Redesigning a nanobody against a HAD family hydrolase

The starting design was a 116-residue nanobody set against a HAD family hydrolase from Chloroflexota. Every structure and every effect on binding described here was computed, not measured.

Target: MNIYFDCDYTLITWDGKLRPKVEDTFRKLKEDGHDIYVWSGVGIRWLEVRRHNLEQYVTDCFHKPLFDYERKMQEFGIDPRPDIIVDDYLEITRFFGGIRITPYVYEKLDDRDMDKVYQFISSVSSNQRPDFTLNS

Starting nanobody: QVQLVESGGGLVRTGGSLRLSCAASGSIDNINFMKWYRQAPGLQREWIATIFRSGNTIYASSVEGRFTGSRENEETVYLYLNNLEPEDTAVYYCEVIDVDDFKNYWGQGTQVTVSS

Here is the predicted structure of the unmutated complex.
Amino acid sequence: MNIYFDCDYTLITWDGKLRPKVEDTFRKLKEDGHDIYVWSGVGIRWLEVRRHNLEQYVTDCFHKPLFDYERKMQEFGIDPRPDIIVDDYLEITRFFGGIRITPYVYEKLDDRDMDKVYQFISSVSSNQRPDFTLNS
Amino acid sequence: QVQLVESGGGLVRTGGSLRLSCAASGSIDNINFMKWYRQAPGLQREWIATIFRSGNTIYASSVEGRFTGSRENEETVYLYLNNLEPEDTAVYYCEVIDVDDFKNYWGQGTQVTVSS
């Protein structure tokens, strides 16, 4: 599957600190045969990906559409199309399908929402159902 | 609340084809991708296909190449069952999970019976 992660407040805090379990989640998703993309309304975030030593897991980085999603996908040259997105913003999550995650604005070292993200993604092609909520 | 209704099941002979439908209604704003399952008598429920909002579809190996999923629109998906075998006899269900609260919704199922 093609899995797109938002950067700010999904993977990193306002000041660029990495959310707990991001590397572990990316590693397991790659082991499961998925492709991982990072996108952001700020721009193309390869510098943040490298800063956190995640580049071995990330297939590409894109500028994220904030409105007019289908036209902006073409304008920004975003390919492949997302199968699942992970984002703290509900509207884009509704549009593409995926998972709305609780925003990670300030460092919280006991945050485990990335483990729940992994469980949800694993359930897409299995008999198992997630039995938890990520945004409670 | 989301309601899901499956339809299109029936009795067919081996080698026959059917088209199943899953239609969502109610509070559909948070509908995610839709999944197809089946459950034969005395067996565990088996995942068979996932249809993404993009229209892309992934399949279980047991049905790949014979079944085709498609999306009509945001509320409705199809599953085309081709070259049916008696082993495909089951109740076919669709499922959707809400993108925000992860509540899952199931339809009542539609019976597919394949005779030799």

Residues are numbered sequentially along each chain, without an antibody numbering scheme. The nanobody's F33 in CDR1 and F52 in CDR2 rested on a hydrophobic patch formed by the target's I84, F120 and V124. CDR3 reached toward target L90, T93 and R100, while framework residues W47 and W106 lay along the target loop around N127 and R129. Each round mutated the current lead, initially this design, and was compared with it.

Round 1 tried D29E + D100E. In CDR1, D29 only grazed target R94. In CDR3, D100 packed against target L90, formed a salt bridge with R100 and hydrogen-bonded to N135. Predicted affinity was essentially unchanged, and the starting design stayed the lead. E29 remained peripheral, while E100 kept L90, lost N135 and moved its salt bridge to R94. Trading one arginine for another may have been a roughly even exchange.

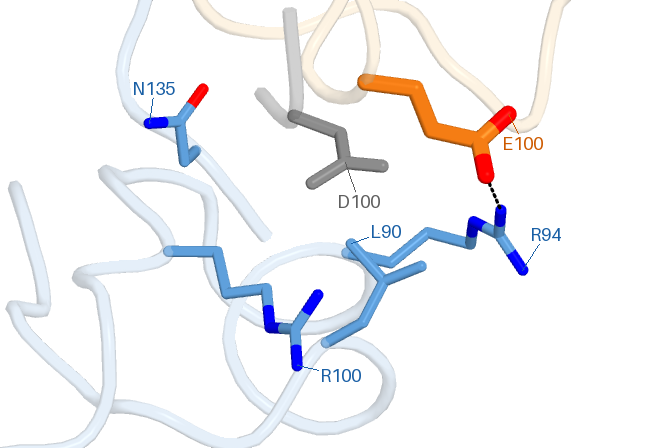
D100E with target L90, R94, R100 and N135, showing the old side chain in gray, the new one in orange and target residues in blue. These views use one predicted model apiece and draw its polar contacts as dashes; the discussion ignores those that don't recur across predictions.

Round 2 made N32T in CDR1, where the asparagine lay against target G97 and hydrogen-bonded to the backbone of G98. The mutant was predicted to bind worse. Threonine kept the G97 contact but lost the hydrogen bond, apparently with nothing to compensate.

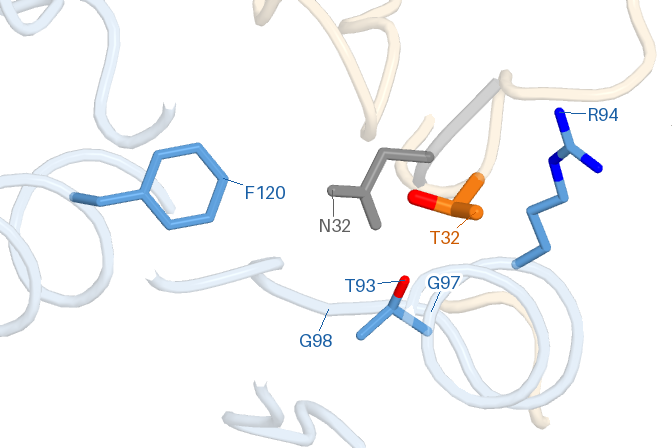
N32T with target T93, R94, G97, G98 and F120.

Round 3 combined N30D + D101E. N30 in CDR1 hydrogen-bonded to target R94, and D101 in CDR3 brushed N135. The pair was computed to be unfavorable. Despite its complementary charge, D30 made only glancing contact with R94 and L90, and E101 had no steady partner. The nanobody's R53 also lost its contacts with target F95 and F96. The lost N30 bond may have mattered, but neither mutation was tested alone.

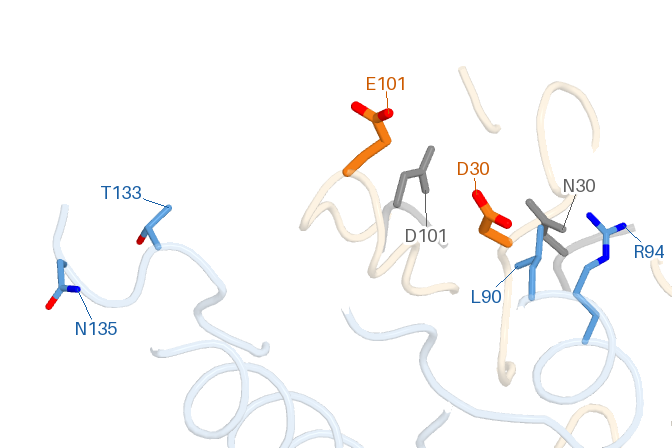
N30D + D101E with target L90, R94, T133 and N135.

Round 4 tested N32A, removing the amide that bonded to the backbone of target G98 beside G97. Predicted affinity decreased. Alanine hardly reached either glycine, so in this setting it seems to have given up a polar anchor without gaining any packing.

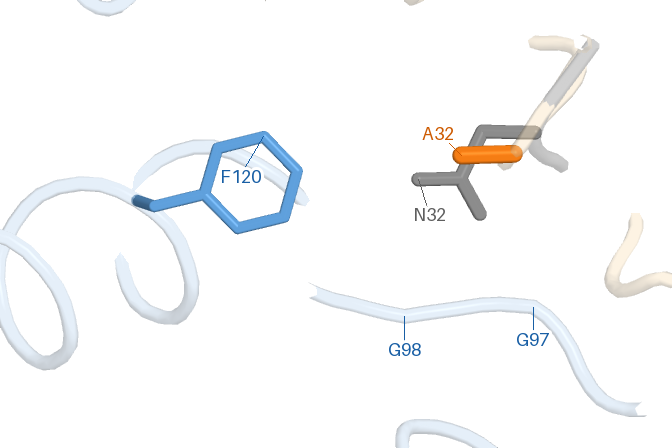
N32A with target G97, G98 and F120.

Round 5 tried D29E + D100E + F102L. D29 sat at the edge of target R94, D100 engaged L90, R100 and N135, and F102 in CDR3 packed against I99, F120 and L134. This design was predicted to bind better and became the current lead, with all three mutations carried forward.

The glutamates behaved as in round 1, and the nanobody's V99 again picked up target R94. Since that pair alone had been neutral, the comparison points to F102L, at least in their company. Yet L102 retained only the contact with target I99, so the contacts do not explain the gain. A smaller side chain may have let CDR3 settle more comfortably.

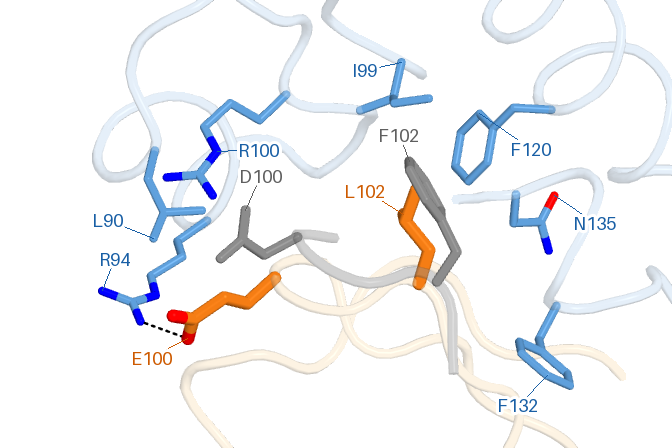
F102L and D100E with target L90, R94, I99, R100, F120, F132 and N135.

Round 6 introduced N56Y in CDR2, replacing a hydrogen-bond partner of target D83. The change was expected to hurt. Tyrosine made little contact with D83, the nanobody's S54 lost its own bond to that aspartate, and F52 came off target I84. A bulky ring probably disrupted a spot where small polar side chains could share the carboxylate.

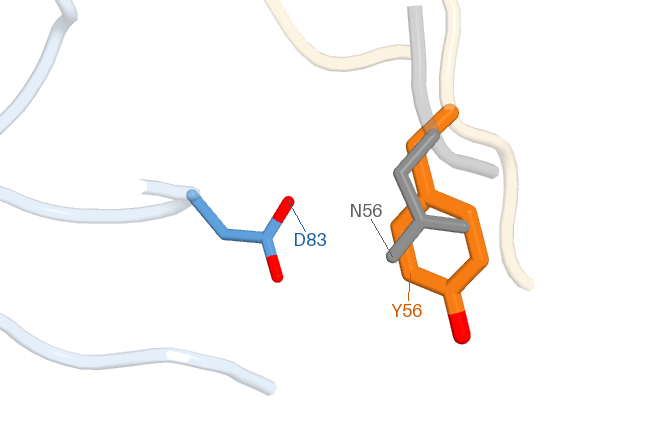
N56Y with target D83.

Round 7 made V99A in CDR3, where valine packed against target T93 and R94. Predicted affinity fell. Alanine left both residues and only skimmed L90, suggesting that it was too short to cover the helix surface in this arrangement of the loop.

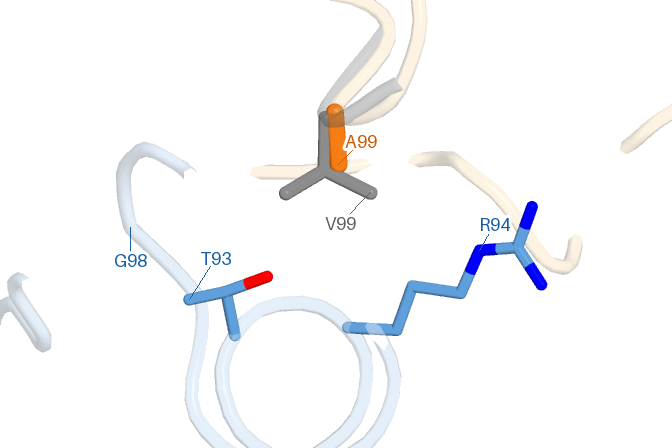
V99A with target T93, R94 and G98.

Round 8 tested N32M. In the current lead, N32 packed on target G97 and G98 and still bonded to the G98 backbone. Methionine was computed to be unfavorable. It covered both glycines and reached F120, but that extra hydrophobic contact apparently did not offset the lost bond and the cost of fitting a long, flexible side chain.

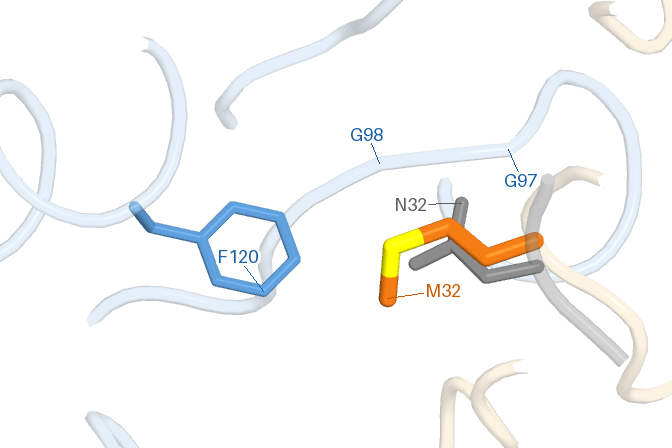
N32M with target G97, G98 and F120.

Round 9 made M34R, at a CDR1 position with no steady target contact. Predicted affinity increased, and the mutant became the current lead. R34 had no steady contact either, but the framework gained some: R45 bonded to the backbone of target N127 and packed on R129, and W47 bonded to the backbone of V124. The effect was presumably indirect, perhaps a small change in how the nanobody sat.

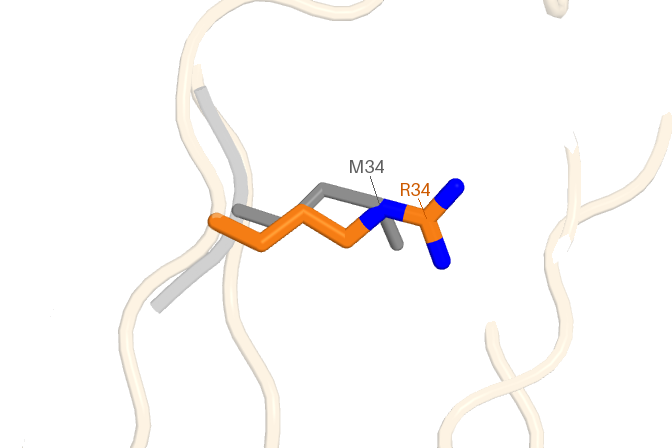
M34R, with no target residue close enough to be drawn.

Round 10 tried V99I, adding a carbon to the side chain that rested on target T93 and R94. The result was predicted to bind worse. Isoleucine touched the same residues, while the nanobody's N32 lost its packing on G97. Taken with round 7, this suggests that valine was about the size this spot accommodated at that stage.

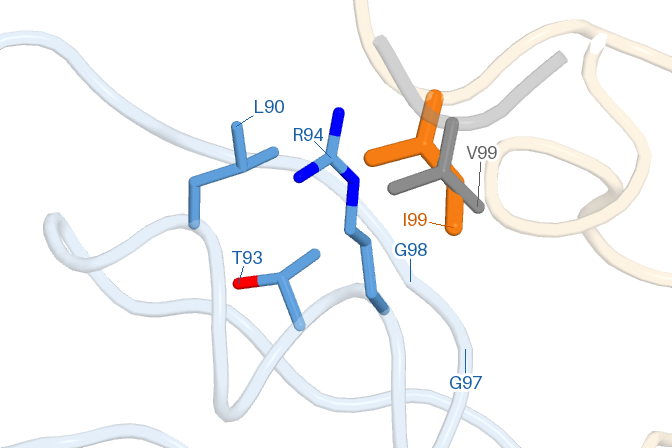
V99I with target L90, T93, R94, G97 and G98.

Round 11 made I97L in CDR3, where isoleucine packed against target F120. The swap was expected to hurt. Leucine kept F120 and added F132, but the nanobody's L102 lost target I99. Moving the side chain's branch point may have disturbed neighboring packing, though the contacts give no clear answer.

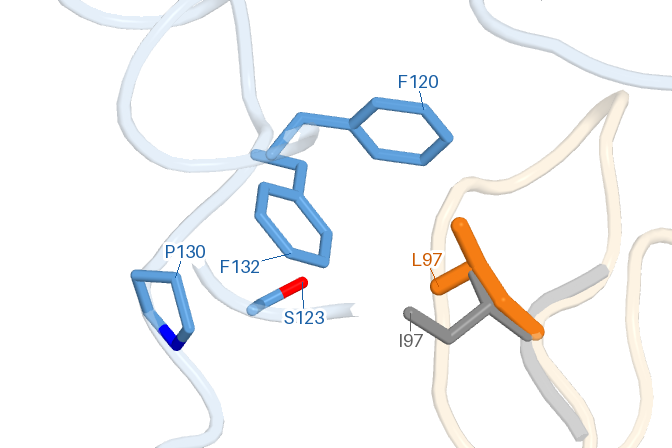
I97L with target F120, S123, P130 and F132.

Round 12 combined F52Y + R53Y in CDR2. F52 nestled among target M1, D83, I84 and V124, while R53 bonded to the backbone of F95 and packed on F96. Predicted affinity dropped sharply. The complex could no longer be modelled with confidence, leaving no reliable contacts to read. A hydroxyl may fit poorly in the largely hydrophobic site around F52, but losing the arginine could also be responsible.

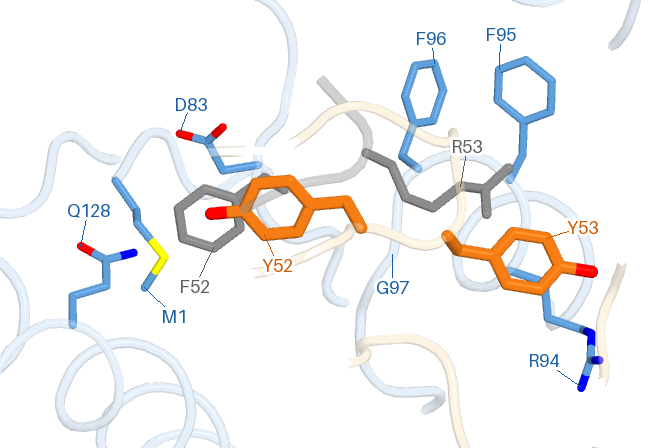
F52Y + R53Y with target M1, D83, R94, F95, F96, G97 and Q128.

Round 13 tried F33L + F52Y + N104Q. F33 covered target I84, F120 and V124, F52 occupied the adjoining site by M1 and D83, and N104 in CDR3 lay against R129. This combination was predicted to bind far worse, again with no dependable placement on the target. F52Y was common to both collapses, which makes it a suspect, although it was never isolated and shrinking F33 could also have weakened the hydrophobic core.

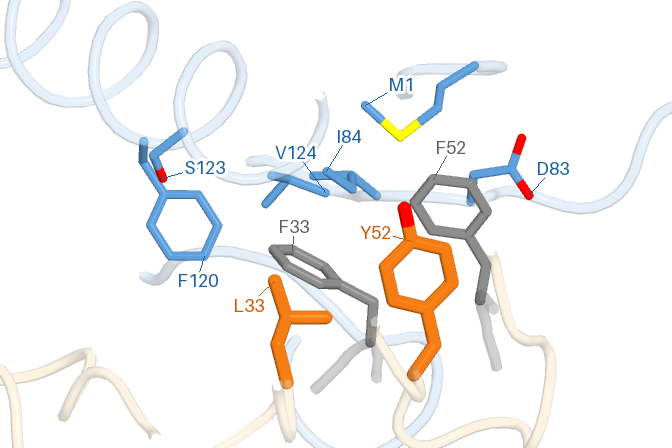
F52Y and F33L with target M1, D83, I84, F120, S123 and V124.

Round 14 tested N104K at the position that packed against target R129. It was computed to be unfavorable. Lysine left R129 and only brushed P130 and F132, and framework Y37 lost its contact with target N127. Repulsion between the new positive charge and R129 is a plausible cause.

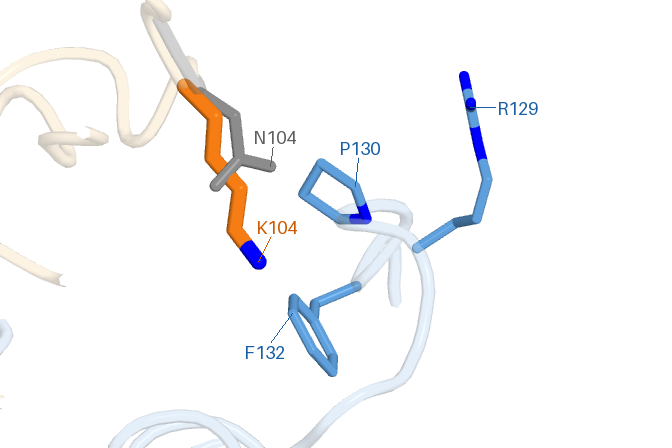
N104K with target R129, P130 and F132.

Round 15 returned to N32A, with the asparagine still packed on target G97 and G98 and bonded to the G98 backbone. Here the mutation was expected to help, and it joined the current lead. A32 now packed against both glycines and F120. The nanobody's K35, R53 and I97 gained packing on target S123, G97 and P130, respectively, while R53 lost its bond to F95, V99 left T93 and E100 left L90.

The same mutation had been unfavorable in round 4, before D29E, D100E, F102L and M34R were in place. Those changes probably allowed CDR1 to move closer, so that a methyl group could pack snugly enough to make up for the missing hydrogen bond.

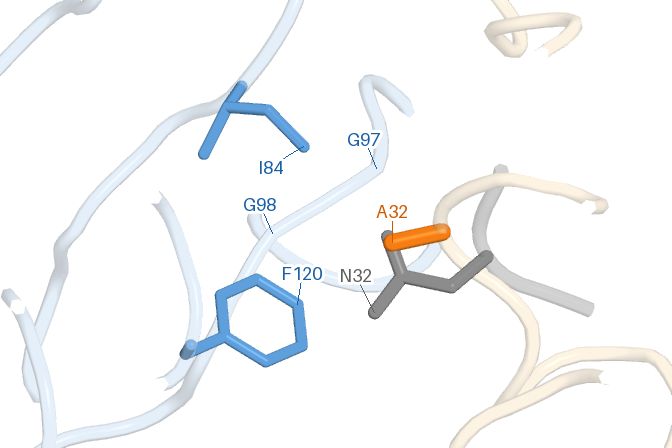
N32A with target I84, G97, G98 and F120.

Round 16 combined A32H + I58Y + E100Q. A32 sat against target G97, G98 and F120, I58 in CDR2 lightly touched V124 and S125, and E100 grazed R94. Predicted affinity decreased steeply. H32 restored a bond to the G98 backbone and Y58 bonded to D83, but Q100 had no steady contact and the whole nanobody shifted. Its N30 lost target R94, and F33 lost I84. The larger rings may have pushed it out of position, though the blame cannot be assigned to one mutation.

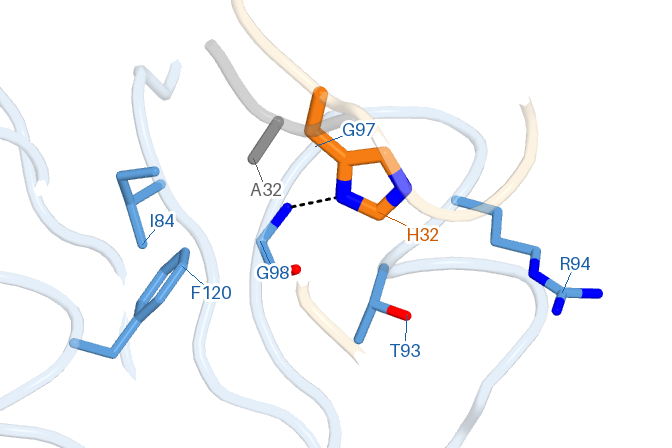
A32H with target I84, T93, R94, G97, G98 and F120.

Round 17 tried T57V + V99A. T57 in CDR2 had no steady target contact, and V99 by now packed on target F120. The pair was computed to be favorable, and both mutations were kept. V57 stayed off the target and A99 still packed on F120, so the contacts do not account for the gain. With position 99 no longer resting on T93 and R94, alanine may have sufficed where it had not in round 7, but its effect cannot be separated from that of T57V.

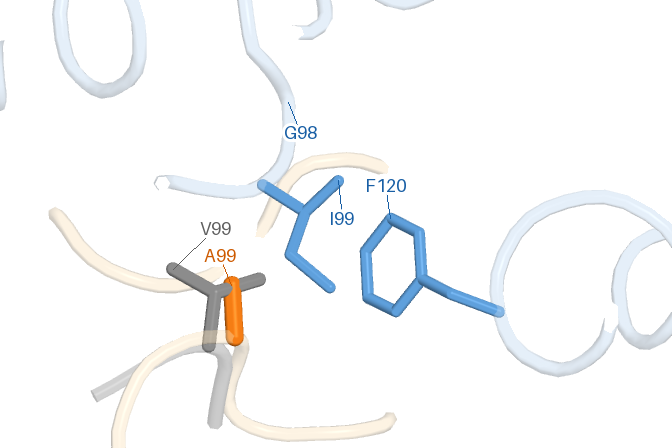
V99A with target G98, I99 and F120.

That design was the best of the run. It carried D29E + N32A + M34R + T57V + V99A + D100E + F102L, had a confidently modelled interface and was predicted to bind far better than the start.

Final nanobody: QVQLVESGGGLVRTGGSLRLSCAASGSIENIAFRKWYRQAPGLQREWIATIFRSGNVIYASSVEGRFTGSRENEETVYLYLNNLEPEDTAVYYCEVIDAEDLKNYWGQGTQVTVSS

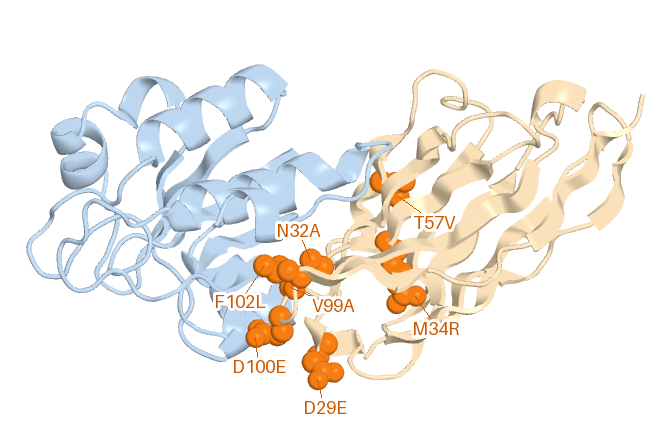
The final complex, with the target in pale blue, the nanobody in pale orange and the side chains that differ from the start as orange spheres.

Against this target, the predictions favor a hydrophobic center over I84, F120 and V124, covered by the nanobody's F33 and F52, with isoleucine at 97 beside them. They favor compact neighbors: leucine at 102 and, once the other changes are present, alanine at 32 against the target's G97 and G98. Position 99 suited valine when it faced T93 and R94, and accepted alanine when it faced F120.

Around that center, the favored design uses small polar side chains, with N30 bonding to target R94, S54 and N56 to D83, and N104 lying against R129. Its E95 and E100 pair with target R129 and R100, while K35, Y37, R45, W47 and T50 grip the target backbone from S123 to N127. The predictions argue against bulk at 32 or 56, a positive charge at 104, and combinations that put tyrosine at 52. They also show that extra contacts need not improve a design, and that a rejected mutation can be worth retrying after its surroundings change.